Student: The target is a DUF3158 family protein from the bacterium Entomomonas, possibly one domain of it: MQNSEQSAYKLAEQIVSSSAEQIASLKGLLKGKGEHEDSALLISHAKYLKPKIFRLMEELLVIVNQPPYTLFDLRMRIQNSAGDNSYLRWRNSDFTLMGVHIWENAMLNPPVRNEQSLKWLNDLAYFEIARLELNKHMSYLSILSKQHKEHLQNLDKVTMVLKKSTEQFKR
The starting binder is a nanobody, numbered straight along the chain rather than by an antibody scheme: QVQLVESGGGLVQPGRSLRLSCAASGYNISSDGMAWYRQAPGKQRELVASIFSDGGTKYADSVKGRFTISRDNGKNTVYLQMNSLKPEDTAVYYCNVQTIDYWGQGTQVTVSS

Computed backbone of the complex, before any changes:
């Protein structure tokens, strides 16, 4: 049931909570003994979670990129980077500027100074928190996956070097 | 190189239906969220409907139950089925690629008796 009274702040809060729940699903896999299967499962699960975090990023864009927040000359975007990372980024409305300082300037220069704009500033502050949390979660999945892929390669190399070394002792 | 071309707008009587199309080129929409917005004269642009990369949808309260967003990834196209149209739905409708915040030129929908 859609609740039309639910604030943008609460919707963003639910997004961050959902993202944290997705990340928490790694907990059991991180307790592994460092075996080859443990790393493979972790890589696979991280790959499974990335689109779920991405969907939450998309939901945050819907909340942020509409009035009244667009009155602050602010837009949020998802940007892809090298290494298959997606992250949330602030931009001005005509995309001539980028970075967190756009959000900072908007916070310091609201279009109207009244009780209603104070409420919007609180929302915008939480949207920056949500941006940071979702970016952190996405980065964590990427770093975790990369570290375990390197670990698997190194374990394979240990096996290969040992085989090569012991074969040198055969006659 | 990204292009979004909206079509399907027009003049219709209240209670009738229209289907808007947004054909994308230079960008694969299957990996992105898409949205329809509308802007009536003298009003701010407002979100109408979103379809997310996983196929999930969300709608503005004013159009729930009457409008349906969908997409055909094979045609790289997103649709807005607008049923039970009201004069209040009169606006220019814009297609949007959410992650890159790219917009089409818009298509006019006018609901008038």
């Amino acid at each position: 049931m859609q609740n039309s009274e639910q604030s943008a702040y609460k919707l963003a809060e639910q997004i961050v909570s959902s993202s944290a729940e997705q990340i928490a699903s790694l907990k059991g896999l991180l307790k592994g003994k460092g075996e080859h299967e443990d790393s493979a499962l972790l890589i696979s699960h991280a790959k499974y979670l990335k689109p779920k975090i991405f969907r939450l990023m998309e939901e945050l864009l819907v909340i942020v990129n509409q009035p009244p927040y667009t009155l602050f000359d602010l837009r949020m975007r998802i940007q892809n980077s090298a290494g298959d990372n997606s992250y949330l980024r602030w931009r001005n409305s005509d995309f001539t500027l980028m970075g967190v300082h756009i959000w900072e300037n908007a916070m310091l220069n609201p279009p109207v100074r009244n009780e209603q704009s104070l409420k919007w500033l609180n929302d915008l502050a939480y949207f920056e928190i949500a941006r940071l949390e979702l970016n952190k979660h996405m980065s964590y999945l990427s770093i975790l996956s990369k570290q375990h892929k390197e670990h698997l390669q190194n374990l394979d190399k240990v096996t290969m070097v040992l085989k090569k070394s012991t074969e040198q002792f055969k006659r | 190189q990204v292009q979004l071309v909206e079509s399907g707008g027009g003049l219709v009587q209240p209670g009738r239906s229209l289907r808007l199309s947004c054909a994308a080129s230079g960008y694969n929409i299957s990996s992105d969220g898409m949205a329809w917005y509308r802007q009536a004269p003298g009003k701010q642009r407002e979100l109408v409907a979103s379809i997310f990369s996983d196929g999930g949808t969300k709608y503005a309260d004013s159009v729930k139950g009457r409008f349906t967003i969908s997409r055909d990834n094979g045609k790289n196209t997103v649709y807005l089925q607008m049923n039970s149209l009201k004069p209040e739905d009169t606006a220019v409708y814009y297609c949007n690629v959410q992650t890159i915040d790219y917009w089409g030129q818009g298509t006019q929908v006018t609901v008038s008796s």
Where on the target does it sit?

Tutor: On a patch with helical residues F54, R55, E58, E59, L61 and V62, strand residues R75, R77 and I78, and loop residues N65, Q66 and F95. So acids, arginines and greasy side chains lie close together. The complexes are predicted structures, and each design is judged by the scores of its modelled interface, not by any experiment.

Student: What does the starting nanobody put there?

Tutor: In CDR2, F52 packs against the target's R55, E58, E59 and V62, S53 hydrogen-bonds to E58, D54 forms a salt bridge with R55, and K58 forms one with E59. In CDR3, T99 packs on F54 and I78, I100 makes a backbone hydrogen bond to R77, and D101 lies against R77 and F95. In CDR1, G33 makes a backbone hydrogen bond to E58, while D32 sits near that same acid.

Student: Start with K58R in CDR2. Both side chains are positive, so does the substitution matter?

Tutor: It is predicted to bind worse, so K58 stays. R58 keeps the salt bridge with the target's E59 and adds packing on V62, but it also comes close to the target's R55, and D101 loses its packing on R77. Crowding two positive charges together probably costs more than the extra packing returns.

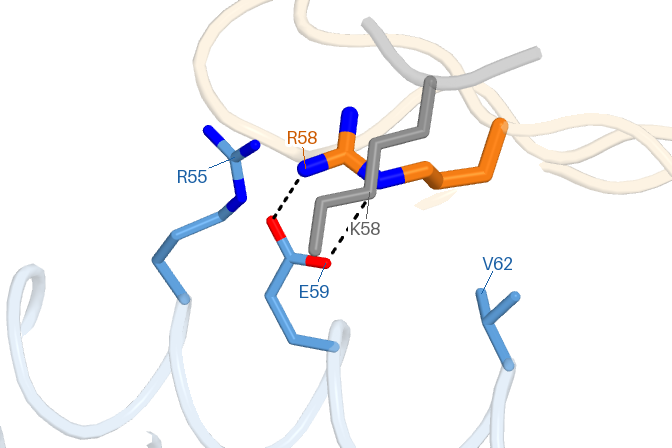
Close-up of K58R, with the old side chain in gray, the new one in orange and the target's R55, E59 and V62 in blue. Dashes in these pictures mark polar contacts in a single prediction; some don't hold up in repeat predictions, and the text doesn't count them.

Student: The next design is D32H+I100Y, one substitution in CDR1 and one in CDR3. D32 is near the target's E58, and I100 uses its backbone to reach R77.

Tutor: This pair underperforms in silico, and the running best is still the starting nanobody. H32 has only marginal contact with E58, so the like-charge clash is gone, and Y100 now packs on R77. But the whole binder shifts on the target, T99 loses I78, and D101 loses R77. The lost CDR3 contacts may explain the result, though the pair can't tell us which substitution is responsible.

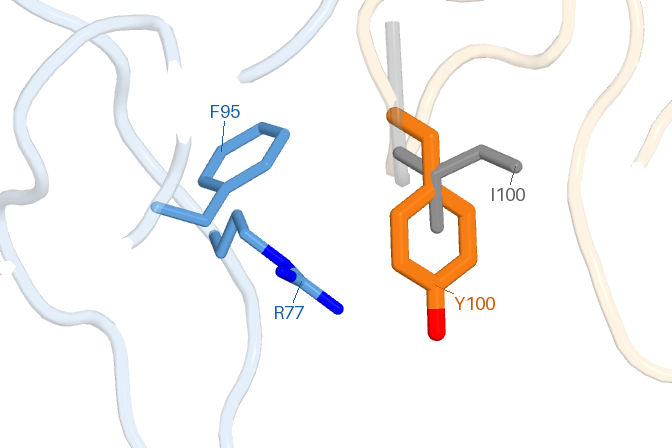
Close-up of I100Y, with the old binder laid onto the new pose and the target's R77 and F95 drawn.

Student: Now two tyrosines in CDR2, F52Y+K58Y. One replaces the ring over R55, E58, E59 and V62, the other the lysine paired with E59.

Tutor: The double substitution is predicted to be damaging, and neither is kept. The model doesn't settle on a reliable placement for this binder, so there are no new contacts to read. Y58 can't carry the positive charge that K58 offers E59, which may contribute, but the role of F52Y stays open.

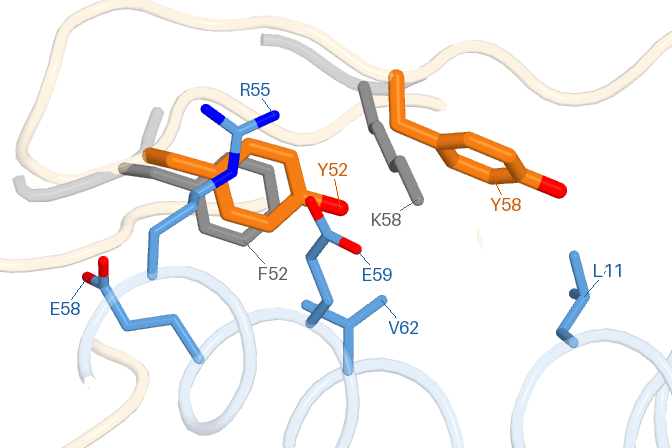
Close-up of F52Y and K58Y, with the target's L11, R55, E58, E59 and V62 drawn.

Student: G33V+S50T adds a little bulk at two places. G33 is in CDR1, touching E58 through its backbone, and S50 is at the start of CDR2, at the fringe of V62.

Tutor: This design is expected to be a stronger binder, and both substitutions are carried forward. V33 packs on the target's E58 where G33 had made its backbone hydrogen bond, while T50 is as marginal to V62 as S50 was. Elsewhere contacts disappear: F52 from V62, T99 from I78, and I100's backbone hydrogen bond to R77. The contacts don't explain the gain, and the two substitutions can't be separated.

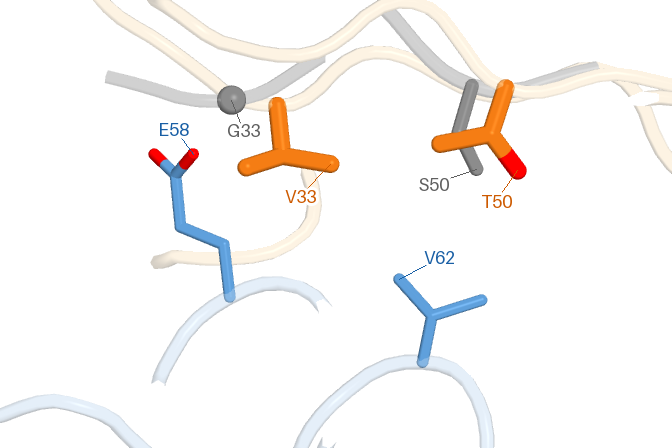
Close-up of G33V and S50T, with the target's E58 and V62 drawn.

Student: On that new background, consider T99Y in CDR3. T99 now has just a backbone hydrogen bond to R77.

Tutor: T99Y outperforms the running best in silico and replaces it. The backbone hydrogen bond to R77 remains, and the new side chain hydrogen-bonds to the target's E58 and packs on E58, L61 and I78. A larger side chain that still has a polar group likely suits this spot, where an acid lies beside greasy residues.

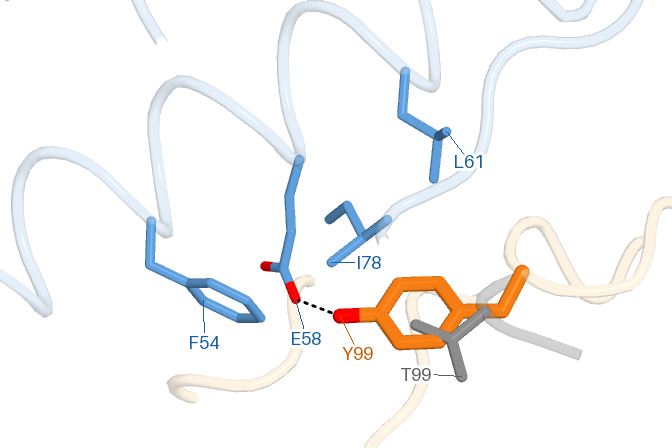
Close-up of T99Y, with the target's F54, E58, L61 and I78 drawn.

Student: Next is G56E+I100Y. G56, in CDR2, is at the edge of R55, and I100 is now only at the edge of R77 and F95. An acid near an arginine sounds reasonable.

Tutor: It is predicted to bind far more weakly, so both positions revert. E56 does form a salt bridge with the target's R55, and Y100 packs on R77. Yet K58 is now close to R55, positive against positive, which may offset some of the benefit. The contacts don't account for so large a drop.

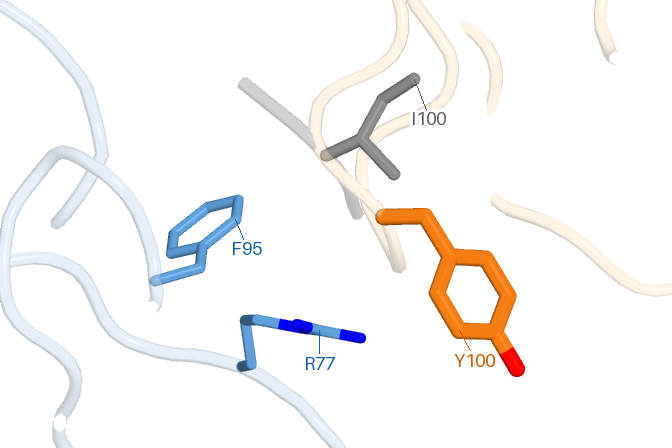
Close-up of I100Y, made together with G56E, with the target's R77 and F95 drawn.

Student: Then what about G56E alone?

Tutor: Alone, it is still predicted to be highly damaging, and G56 is retained. E56 packs on R55, this time without a clear salt bridge, and K58 again sits near that arginine. So G56E is enough to cause a large loss by itself, while I100Y's share in the previous design remains unknown. D54 already pairs with R55, so a second acid may have little to add.

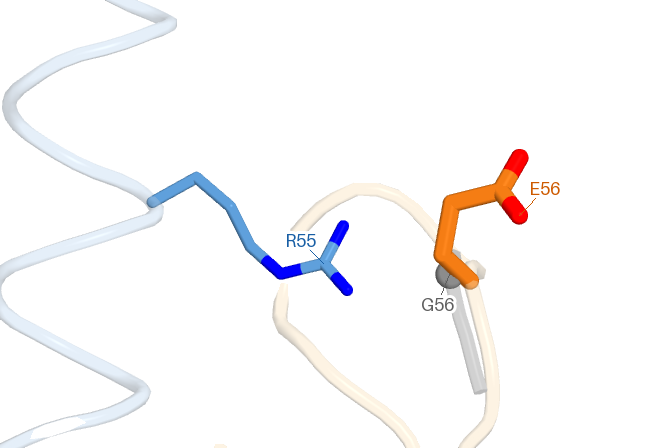
Close-up of G56E, with the target's R55 drawn.

Student: F52L+D101N trades a ring for a smaller greasy side chain in CDR2, and an acid for its neutral counterpart in CDR3. In the running best, D101 forms a salt bridge with the target's R75.

Tutor: That design is predicted to bind far worse, and neither substitution is kept. L52 still packs on R55, E58 and E59. N101 hydrogen-bonds to R75 and to the backbone of S93, and packs on R75 and F95. Other binder residues gain contacts too, though Y99 loses I78. Losing the negative charge opposite R75 is a plausible cause, but F52L may matter just as much.

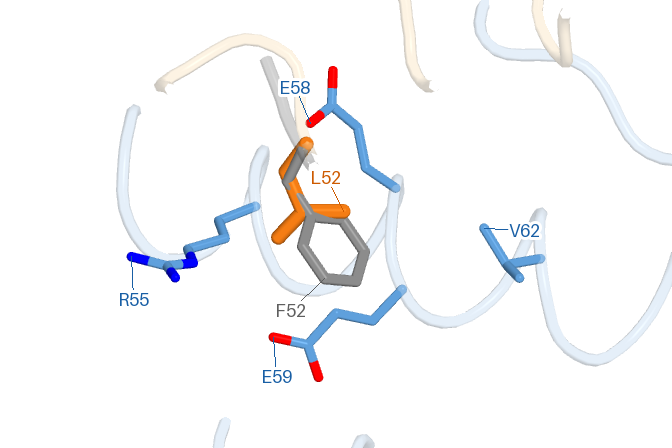
Close-up of F52L, made together with D101N, with the target's R55, E58, E59 and V62 drawn.

Student: K58Y now comes without a partner. What becomes of the salt bridge with E59?

Tutor: It is lost, and the design is predicted to bind more weakly, so K58 stays. Y58 finds no steady contact on the target, although D54 now packs on R55 as well. A neutral ring can't replace a positive charge facing an acid, which is the likely reason. K58Y is therefore unfavorable without F52Y beside it.

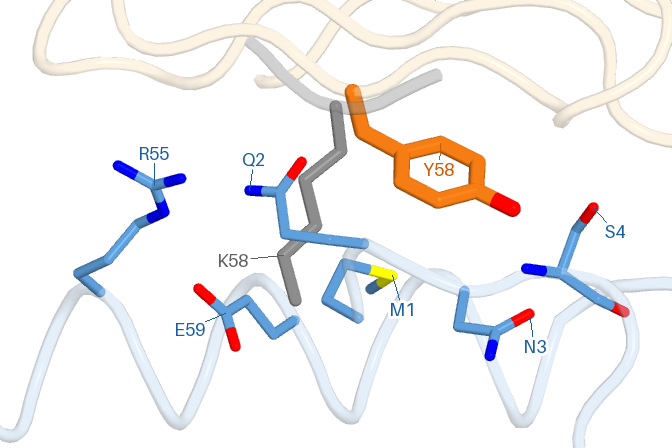
Close-up of K58Y, with the target's M1, Q2, N3, S4, R55 and E59 drawn.

Student: Y99F+I100F puts two phenylalanines side by side in CDR3. The first removes only a hydroxyl.

Tutor: The pair is expected to be a much weaker binder, and the running best is unchanged. F99 still packs on the target's E58, L61 and I78 and keeps the backbone hydrogen bond to R77, but its side chain no longer hydrogen-bonds to E58. F100 packs on R77, and the binder's D61 drifts near the target's E5, acid against acid. The missing hydroxyl may hurt, but I100F could be just as much to blame.

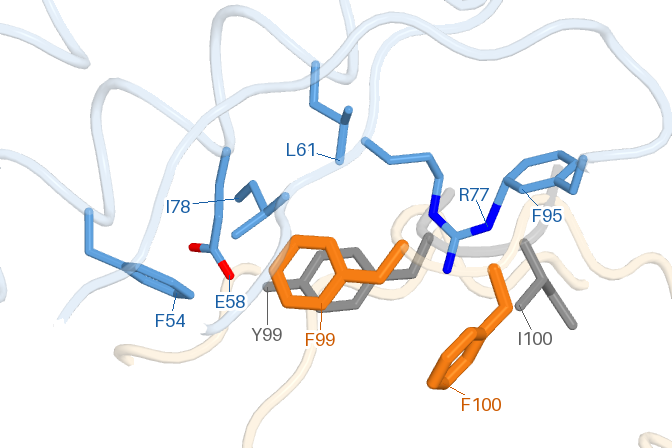
Close-up of Y99F and I100F, with the target's F54, E58, L61, R77, I78 and F95 drawn.

Student: Y99G removes that side chain altogether.

Tutor: It is predicted to bind worse, and Y99 remains. G99 is left at the margin of R77 and F95, with the contacts to E58, L61 and I78 gone. Glycine has no side chain to reach them, which probably explains the loss.

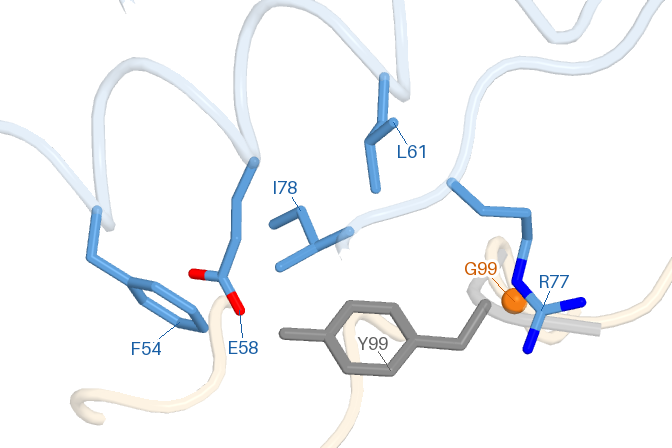
Close-up of Y99G, with the target's F54, E58, L61, R77 and I78 drawn.

Student: One position earlier, Q98K. Q98 packs on the target's V62.

Tutor: Q98K is predicted to be advantageous and becomes part of the running best. K98 keeps V62 and adds two hydrogen bonds to the target's N65, one from its own backbone and one from its side chain to the backbone of N65. Elsewhere, Y37 gains a hydrogen bond to Q66, and D101 now packs on R75. The longer, polar side chain likely helps by reaching N65 without giving up V62.

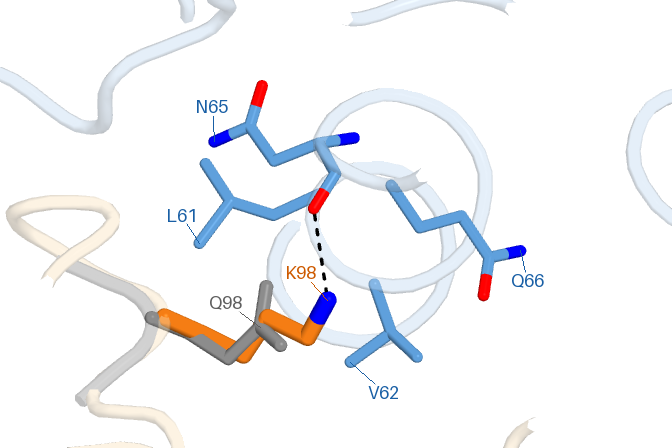
Close-up of Q98K, with the target's L61, V62, N65 and Q66 drawn.

Student: F52D puts an acid where the CDR2 ring packs on R55, E58 and E59.

Tutor: It is predicted to bind far more weakly, and F52 is kept. The model finds no dependable placement, so D52's contacts can't be read. Still, D52 gives up the greasy ring and brings a negative charge to a spot beside two target acids, a likely source of trouble.

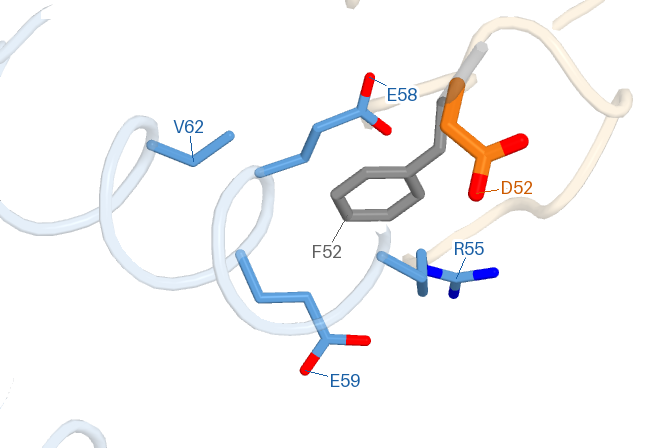
Close-up of F52D, with the variant laid onto the earlier design's pose and the target's R55, E58, E59 and V62 drawn.

Student: Back to position 99 with Y99N, a smaller side chain that is still polar.

Tutor: This one is predicted to be tolerated, ranking about level with the running best, which keeps Y99. N99 still packs on the target's L61 and I78. It loses E58 but hydrogen-bonds to the backbone of I78. One polar contact seems to stand in for another.

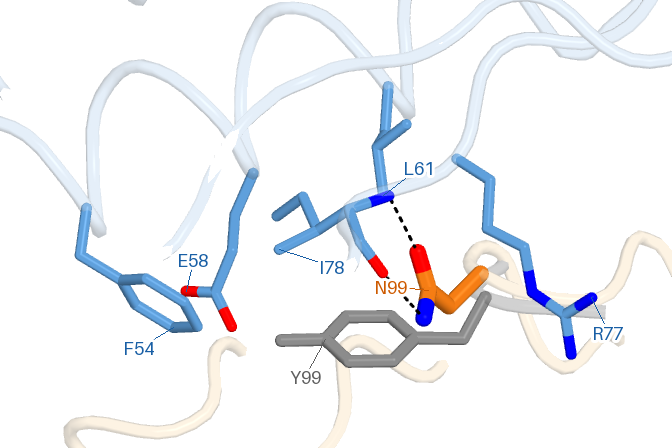
Close-up of Y99N, with the target's F54, E58, L61, R77 and I78 drawn.

Student: And D54Y+I100R? D54 holds the salt bridge with R55, and I100 is at the edge of R77 and F95.

Tutor: The combination is predicted to bind far worse, and it isn't adopted. Again the model gives no trustworthy placement. Removing an acid that faces one arginine while adding a positive charge near another is a plausible cause, but the two effects can't be told apart.

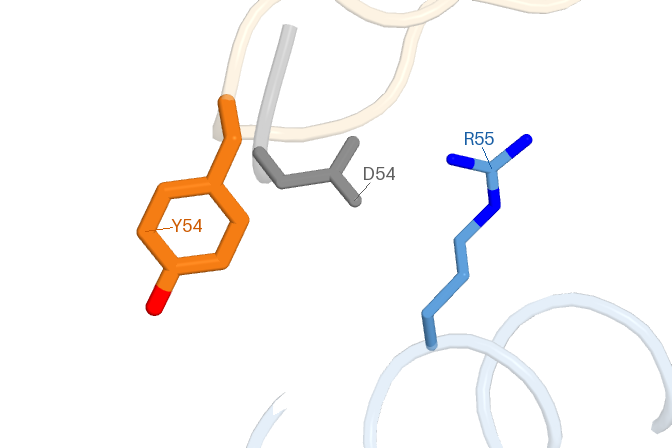
Close-up of D54Y, with the variant laid onto the earlier design's pose and the target's R55 drawn.

Student: So which design is best overall?

Tutor: The one carrying G33V+S50T, T99Y and Q98K, predicted to bind far better than the starting nanobody: QVQLVESGGGLVQPGRSLRLSCAASGYNISSDVMAWYRQAPGKQRELVATIFSDGGTKYADSVKGRFTISRDNGKNTVYLQMNSLKPEDTAVYYCNVKYIDYWGQGTQVTVSS

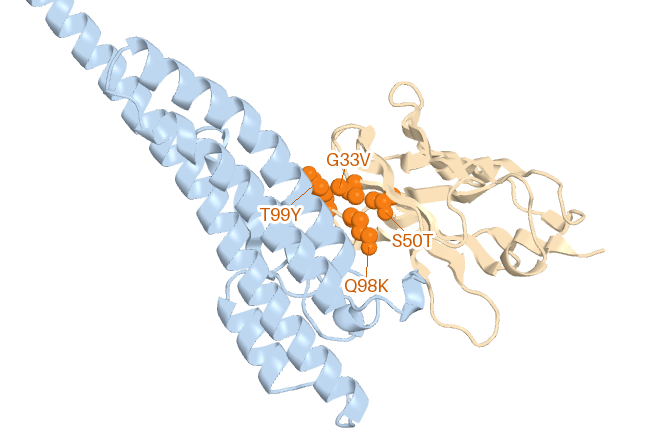
The whole final complex, with the target in pale blue, the binder in pale orange and the side chains that differ from the start as orange spheres.

Student: What does this target want from a binder?

Tutor: The predictions favor matching its charges one by one. They support lysine at 58 for the target's E59, since both arginine and tyrosine rank worse there. Acids at 54 and 101 face R55 and R75, though each was changed only alongside another residue, so their individual value is less certain.

Between those charges, position 52 favors a greasy ring. Aspartate is strongly disfavored, while leucine and tyrosine were seen only in losing pairs. Position 99 favors a side chain with a polar group that also packs on L61 and I78: tyrosine or asparagine, not glycine, with phenylalanine doubtful because it came with I100F. At 98, lysine is favored for reaching both V62 and N65.

Valine at 33 and threonine at 50 are favored as a pair, for reasons the contacts don't show. I100 is best left alone for now, since every design that changed it ranked worse, always with a second substitution. The thing to avoid most clearly is an extra acid at 56: even beside an arginine, a new charge can be predicted to cost far more than it brings.